Substitutions in a minibinder against a Paenibacillus leucine-rich repeat protein

The target was a leucine-rich repeat protein from Paenibacillus.

Target sequence: MRIIPFHTAPTGDAYRSLIDELIDKTARFFLVDRRQGGGDTPVEVARVFERLKPYLIERCTTEEMMMRTRAFYTEGIYYIYECTPASGQILKEEADGFLDWLYPSLPEDLCFLNEDGSDYLFTEAHEDGCGMRITEQEARDLMKRIPGLMFVMERFPS

Starting binder sequence: HRINLTKEQLPQAFLLYRQARRLLFKIQKAAFNGEDTGLSPEQYEVLIEQAERVVEELEDIIDRARQ

In silico complex, binder last:
């Protein structure tokens, strides 16, 4: 099991196809409300949270997330959602790429979680970071199924 | 023997973990793009393996500090 970055974070059809895979393979994802300085949640961010509200499992502080997760994280209020075809559809509609999840335009740092609290897919939009905790074989299989994915790996079977 | 941290030290441990993961990605991308740093492919593989070990060690430290 490795942490393997994308060369370029998926966009467009690759983004939407990968969302379908993530929804199928994981039970939970989160988005972050980065209310630095205690200001109000931006209108665009609040709208997205309202759309996702039927799938909300819980909200966590950063301190609570430190006790539960080994996911990559930032300071904020974490909204943890159930992975369903409907919640996945909202993710596919609200953005055109994983790095679009950037505060204050959208909730930040979309992350799909393994059952053990580690990240399966993570983003760090401020750092242009997007990657997965997977095996090299899983990465190769994803690239075969989803045109436009490119993992940073030295060698692939052709 | 591994380093053990208390719960009060978790924010610092996660900061280091975050930095280690960012460094790993930078090394992996530099190797993939063939950036001219004077390093051979074999030297990049060693650096990637070392960075991966640091990330894994920090995950273990975090897990133990939460128990």
């Amino acid at each position: 099991m490795r942490i393997i970055p994308f060369h370029t974070a998926p966009t467009g059809d690759a983004y939407r196809s990968l969302i379908d895979e993530l929804i199928d393979k994981t039970a939970r994802f989160f988005l972050v409300d980065r209310r630095q300085g205690g200001g109000d949640t931006p209108v665009e961010v609040a709208r997205v949270f309202e759309r996702l509200k039927p799938y909300l499992i819980e909200r966590c502080t950063t301190e609570e997330m430190m006790m539960r997760t080994r996911a990559f994280y930032t300071e904020g209020i974490y909204y943890i959602y159930e992975c369903t075809p409907a919640s996945g559809q909202i993710l596919k509609e609200e953005a055109d790429g994983f790095l679009d999840w950037l505060y204050p335009s959208l909730p930040e740092d979309l992350c799909f979680l393994n059952e053990d609290g580690s990240d399966y897919l993570f983003t760090e939009a401020h750092e242009d970071g997007c990657g997965m905790r997977i095996t090299e074989q899983e990465a190769r299989d994803l690239m075969k199924r989803i045109p436009g994915l490119m993992f940073v790996m030295e060698r692939f079977p052709s | 023997h591994r380093i053990n941290l208390t719960k009060e030290q978790l924010p610092q441990a996660f900061l280091l973990y975050r930095q280690a993961r960012r460094l790993l990605f930078k090394i992996q991308k530099a190797a993939f793009n063939g950036e001219d740093t004077g390093l051979s492919p074999e030297q990049y593989e060693v650096l990637i393996e070392q960075a991966e070990r640091v990330v894994e060690e920090l995950e273990d430290i975090i897990d133990r500090a939460r128990q």

Every structure here was predicted, and every binding outcome was computed from those structures rather than measured.

1. With F32Y, E52Q, E59D and D63N, predicted binding weakened greatly relative to the starting design, the first incumbent. On the binder's second helix, Glu52 had formed a salt bridge with target Arg2, Glu59 with target Arg70 and Arg133, and Asp63 with target Arg70. The variant neutralized two of these acids and shortened the other, while adding a hydroxyl to binder Phe32, which had rested against target His7, Met150 and Val152. No reliable bound arrangement emerged. Lost charge pairing was a plausible cause, although no substitution was tested alone.

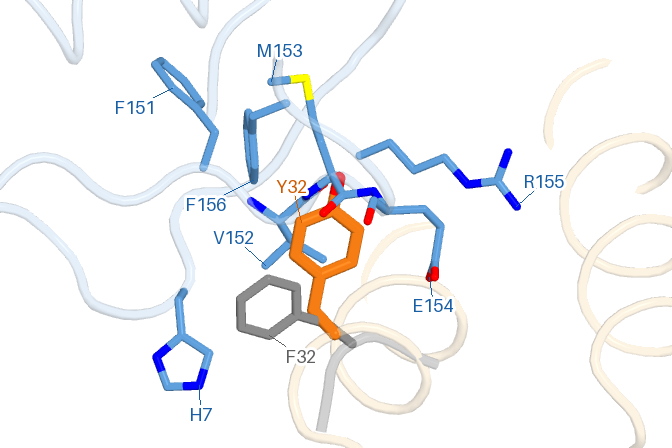
F32Y overlaid on the incumbent's pose near target His7 and Val152, with the old side chain gray, the new one orange and target residues blue. Only one of the repeated predictions is pictured each time, with dashes for its possible hydrogen bonds; the description keeps to bonds found in a majority of the models.

2. Predicted binding with P11M, R22N, Q28M and K29L worsened sharply. All four lay on the binder's first helix, where Pro11 had touched target Met66, Arg22 had paired with target Glu124, and Gln28 had hydrogen-bonded to the backbone of target Ile3. Binder Lys29 had made little contact. Removing a positive charge beside target Glu124 and Glu127 may have hurt, but the variant could not be placed with confidence.

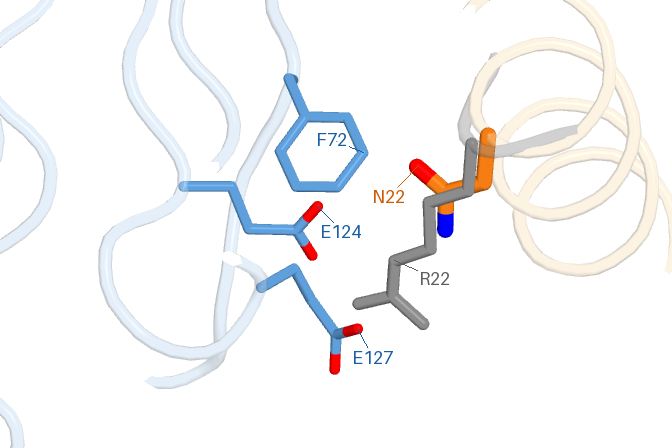
R22N overlaid on the incumbent's pose, with target Phe72, Glu124 and Glu127.

3. Where P11L, R22T, F25Y and E52Y were made, the binder's expected affinity fell steeply. Neither threonine nor tyrosine could keep the salt bridges to target Glu124 and Arg2. F25Y also added a polar group to a ring that had sat against target Ile3, Ile4, Pro5 and Phe122, a nonpolar patch. The modelled complex was too uncertain to separate these effects from that of P11L.

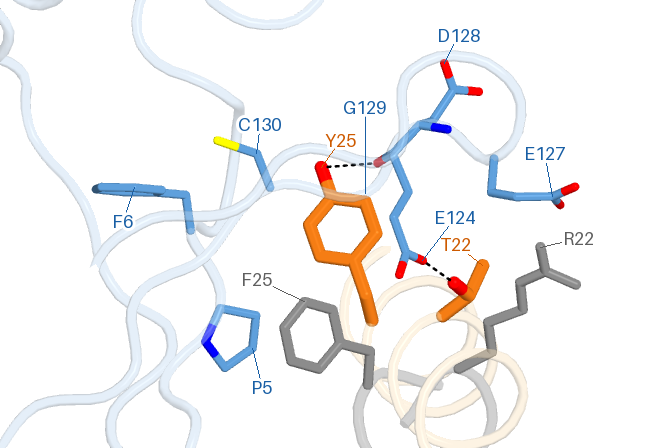
F25Y and R22T, with target Pro5, Phe6, Glu124 and Glu127.

4. Compared with the incumbent, N33D was computed to bind about equally well. Binder Asn33, on the first helix, had hydrogen-bonded to target His7, and the similarly sized aspartate did the same. Elsewhere, target Arg155 gained packing from binder Ile48 and a salt bridge with binder Glu52, without evident benefit. The starting design remained the incumbent.

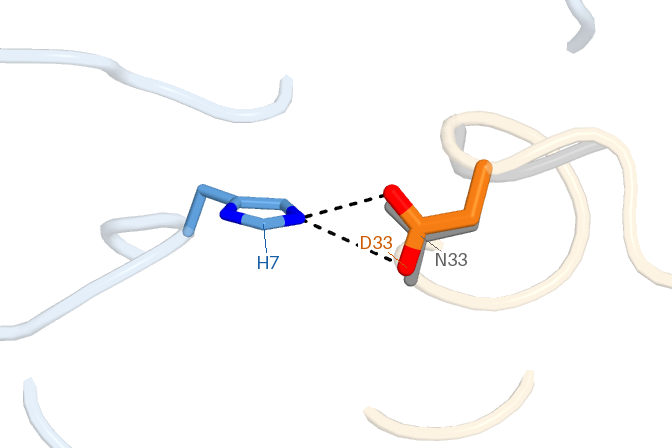
N33D beside target His7.

5. For D63H, the prediction was much weaker binding than the incumbent's. Binder Asp63 had lain against target Arg70 and paired with its charge, whereas histidine only grazed it. Binder Glu59 also lost its packing on that arginine, and new contacts from binder Tyr44 and Ile48 to target Phe156 and Arg155 did not compensate. Since histidine is mostly uncharged at neutral pH, this single substitution suggested that position 63 needed an acid.

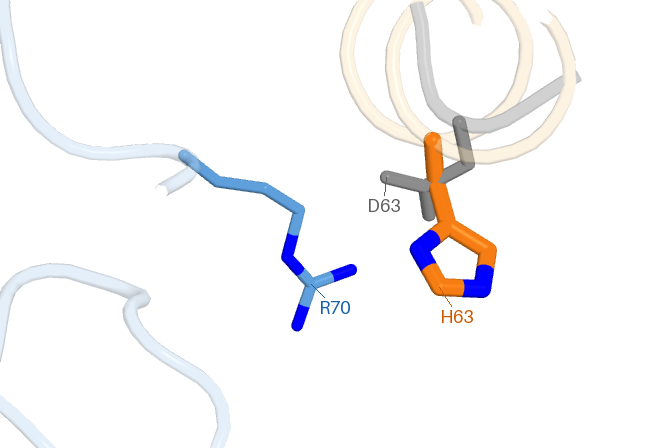
D63H beside target Arg70.

6. Modelled binding with Y17I, R22Y, F25Y and F32V worsened greatly. Binder Tyr17 had contacted target Arg70 and hydrogen-bonded to target Arg133, a bond that an isoleucine side chain cannot make. The other substitutions removed the charge at position 22, made position 25 more polar and shrank the hydrophobic side chain at position 32. Without a dependable pose, the damage could not be assigned to any one of them.

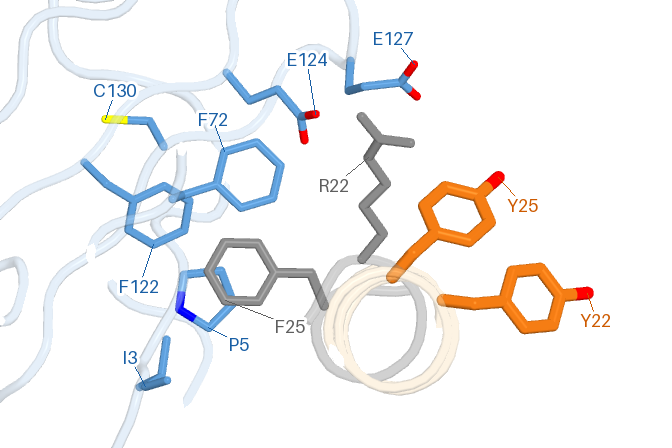
R22Y and F25Y overlaid on the incumbent's pose, with target Ile3, Pro5, Phe122, Glu124 and Glu127.

7. Where F14H, F25M, N33D and R66L were made, predicted affinity climbed, and the variant became the incumbent. Arg66, in the binder's terminal loop, had hydrogen-bonded to the target backbone but sat near the like charge of target Arg70. Leucine instead packed against target Met67, Arg68 and Thr69, plausibly relieving repulsion. Binder His14 kept the old phenylalanine's contact with target Met66, added a hydrogen bond to that residue's backbone and touched target Phe72. Binder Met25 still covered target Ile3, Pro5 and Phe122, and binder Asp33 kept the bond to target His7. Elsewhere, binder Leu10 reached target Met67, and binder Arg21 gained a salt bridge with target Glu124 and no longer sat near target Arg133, which also lost its bond to binder Tyr17. No single substitution could be credited, although N33D alone had been neutral.

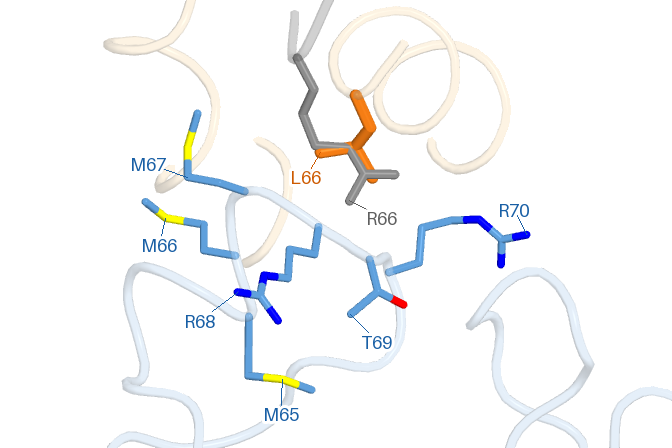
R66L, with target Met66, Met67, Arg68, Thr69 and Arg70.

8. Against the new incumbent, A31L, D33N, Y44L and E45R together gave far worse predicted binding. On the binder's second helix, Tyr44 had rested on target Phe156, but the smaller leucine met target Pro157 instead. Binder Arg45 still touched target Phe156, Asn33 still bonded to target His7, and Leu31 found no stable contact. Although binder Ile48 and Glu49 now reached target Phe156, binder Gln28 lost its bond to the target backbone and binder Glu52 its salt bridge with target Arg2. These indirect losses may have contributed, and the variant was dropped.

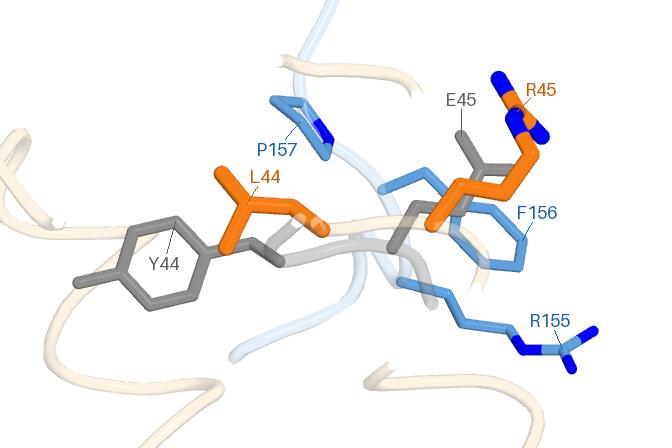
E45R and Y44L, with target Arg155, Phe156 and Pro157.

9. With L10E, computed binding weakened relative to the incumbent. Leu10, on the binder's first helix, had packed against target Met67, whereas glutamate only brushed target Met66. Packing was also lost between binder Lys7 and target Met67, and between binder Asp63 and target Arg70. A carboxylate was probably a poor partner for the nonpolar methionines.

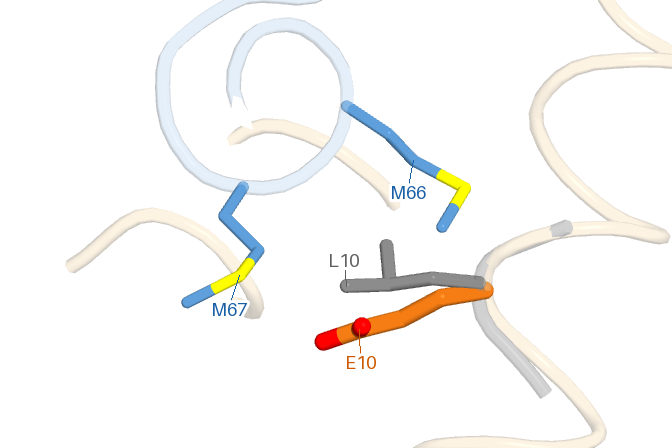
L10E beside target Met66 and Met67.

10. Predicted binding with A31L held steady. Ala31, on the binder's first helix, had scarcely reached the target's C-terminal loop. The longer leucine rested on target Arg155, and binder Met25 picked up target Gly129. The added contact brought no clear advantage, so the alanine stayed.

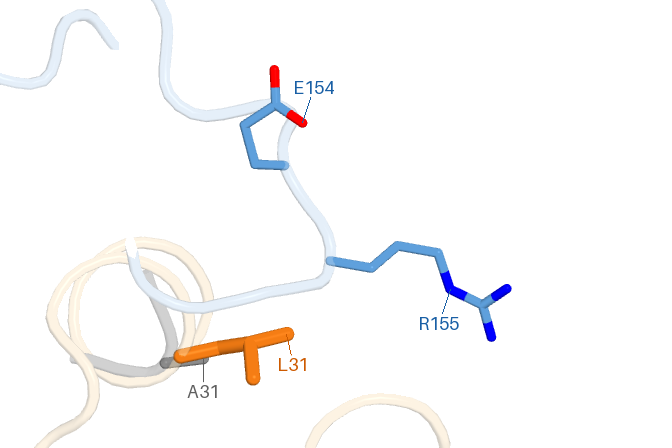
A31L beside target Glu154 and Arg155.

11. Where L24H, K29L, E42Y and D63Y were made, expected affinity slipped. Binder Leu24 had packed against target Ile3, which the more polar histidine hardly touched. Binder Tyr63 still lay against target Arg70 but could not form a salt bridge, and the bridge from binder Glu52 to target Arg2 also disappeared. Binder Leu29 gained contact with target His7 and Val152, while Tyr42 found no lasting partner. The decline was consistent with a need for an acid at position 63, though the causes were mixed.

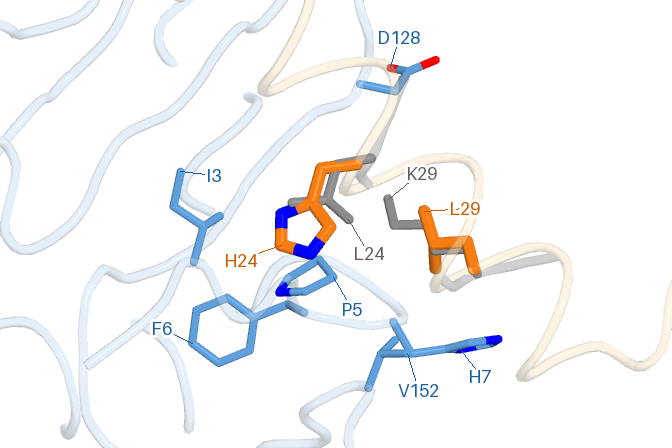
K29L and L24H, with target Ile3, Pro5, His7 and Val152.

12. Compared with the incumbent, P11K was predicted to bind better, and it was carried forward. Lysine packed against target Met66, as proline had. One helical turn away, binder Lys7 exchanged its contact with target Met67 for a salt bridge with target Glu63, and farther along binder Met25 reached target Gly129. Proline constrains the backbone and lacks an amide hydrogen, so its replacement may have let the first helix settle more favorably. The earlier P11M and P11L had come with other substitutions and did not test this idea.

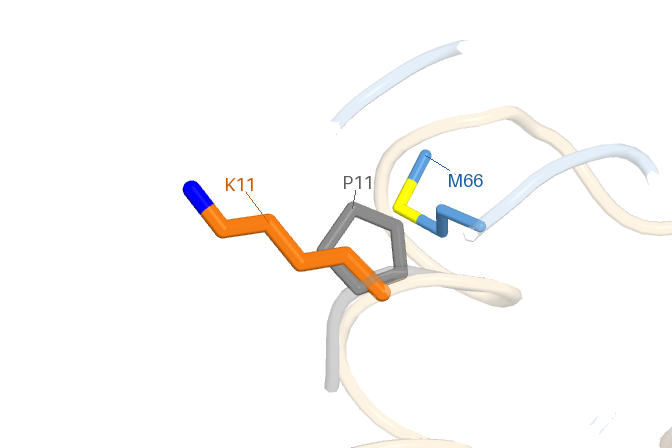
P11K beside target Met66.

13. For R22L, D33K, E52K and L66F, modelled binding was greatly weakened relative to the updated incumbent. Binder Arg22 had contacted target Glu127, Asp33 had bonded to target His7, and Leu66 had lain along target Met67, Arg68 and Thr69. E52K turned the partner of target Arg2 into a like charge, a likely source of repulsion. No trustworthy pose was obtained, so the other charge changes or the bulkier ring could also have been responsible.

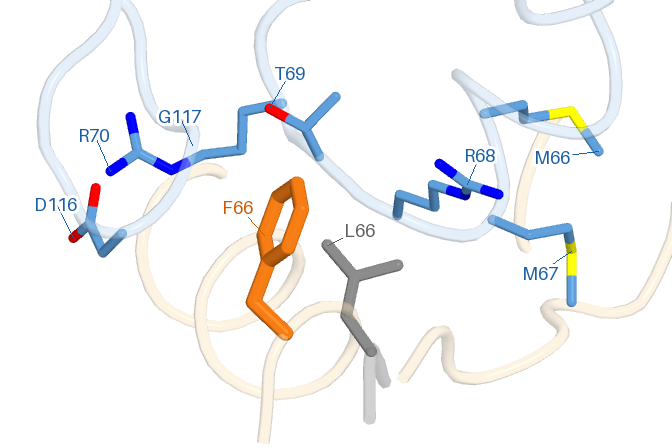
L66F overlaid on the incumbent's pose, with target Met67, Arg68, Thr69 and Arg70.

14. Computed binding with Y17F, R18M, Q28R and I62L worsened severely. Binder Arg18 had hydrogen-bonded to the backbone of target Phe72 and leaned on target Tyr73, and methionine has no side-chain donor for such a bond. Q28R introduced a longer, charged residue beside target Ile3 and Pro5. The changes at binder Tyr17, by now marginal, and Ile62, which touched target Arg70, were more conservative. The variant's placement was unreliable, leaving the cause open.

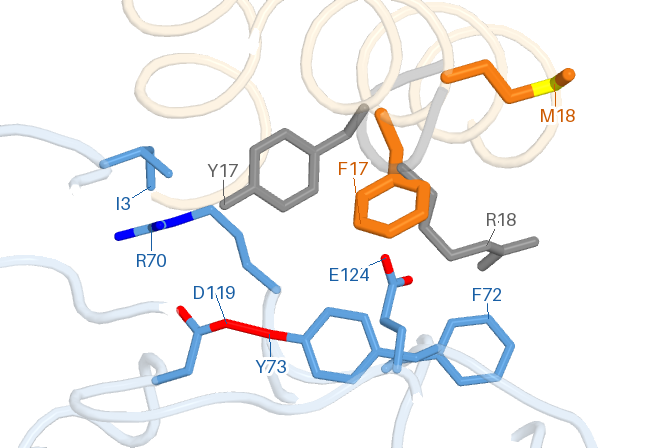
R18M and Y17F overlaid on the incumbent's pose, with target Ile3, Arg70, Phe72 and Tyr73.

15. Where K7N, L24V, K29L and P41I were made, predicted affinity dropped steeply. K7N removed the charge paired with target Glu63, L24V shortened a side chain that had reached target Ile3, and P41I replaced a second-helix residue that had rested on target Phe156. Binder Lys29 had only skimmed the surface. No convincing complex formed in the prediction, so contacts could not show which change mattered.

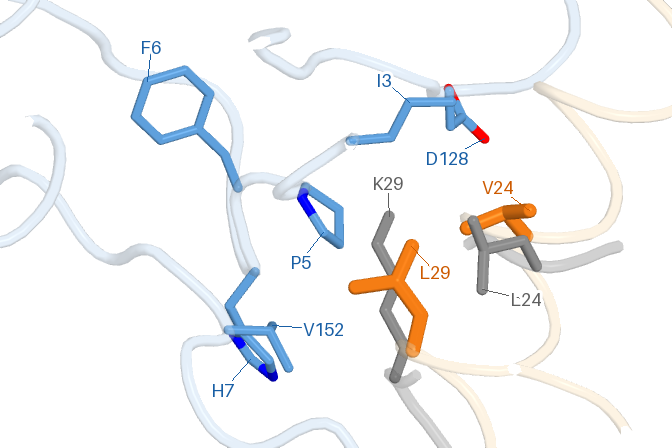
K29L and L24V, with target Ile3, Pro5, His7 and Val152.

16. Set against the incumbent, L15S, M25F, Q28M and S40T gave roughly equivalent predicted binding and were not retained. Binder Phe25 covered target Ile3, Pro5 and Phe122 much as methionine had. Binder Met28 gave up the backbone bond to target Ile3 but packed against target Pro5 and Val152, suggesting that this bond was replaceable. Binder positions 15 and 40 made little or no contact before or after.

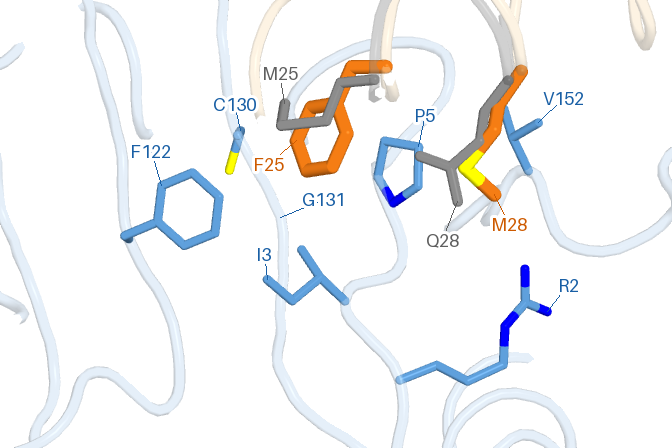
M25F and Q28M, with target Ile3, Pro5, Phe122 and Val152.

The best design overall was variant 12, which carried P11K, F14H, F25M, N33D and R66L. Its interface was confidently modelled, and it was predicted to bind better than the starting design.

Final binder sequence: HRINLTKEQLKQAHLLYRQARRLLMKIQKAAFDGEDTGLSPEQYEVLIEQAERVVEELEDIIDRALQ

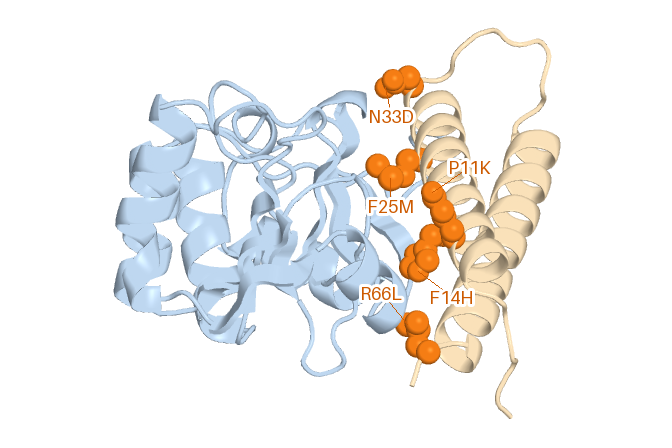
The final complex, with the target pale blue, the binder pale orange and side chains that differ from the start as orange spheres.

Taken together, the predictions favored a binder that met the target's arginines with acids from its second helix: Glu52 opposite target Arg2, Glu59 opposite target Arg70 and Arg133, and Asp63 opposite target Arg70. The evidence was most direct for Asp63. On the first helix, the favored design used basic residues, with Lys7 facing target Glu63, Arg21 facing target Asp119 and Glu124, Arg22 beside target Glu127, and Arg18 bonding to the backbone of target Phe72.

Around target Met66 and Met67, the predictions preferred leucine to glutamate at binder position 10 and lysine to proline at position 11, with His14 and Leu66 supported only as part of a group. The patch around target Ile3, Pro5 and Phe122 accepted methionine or phenylalanine at binder position 25, flanked by Leu24, while binder Phe32 covered target His7, Met150 and Val152. Either asparagine or aspartate served at binder position 33.

The predictions argued most clearly against placing an acid at binder position 10 or removing the one at 63. Every variant that replaced binder Arg22 or Glu52, or put tyrosine at position 25, also fared far worse, though always alongside other substitutions. Extra contact with target Arg155 brought no predicted gain by itself.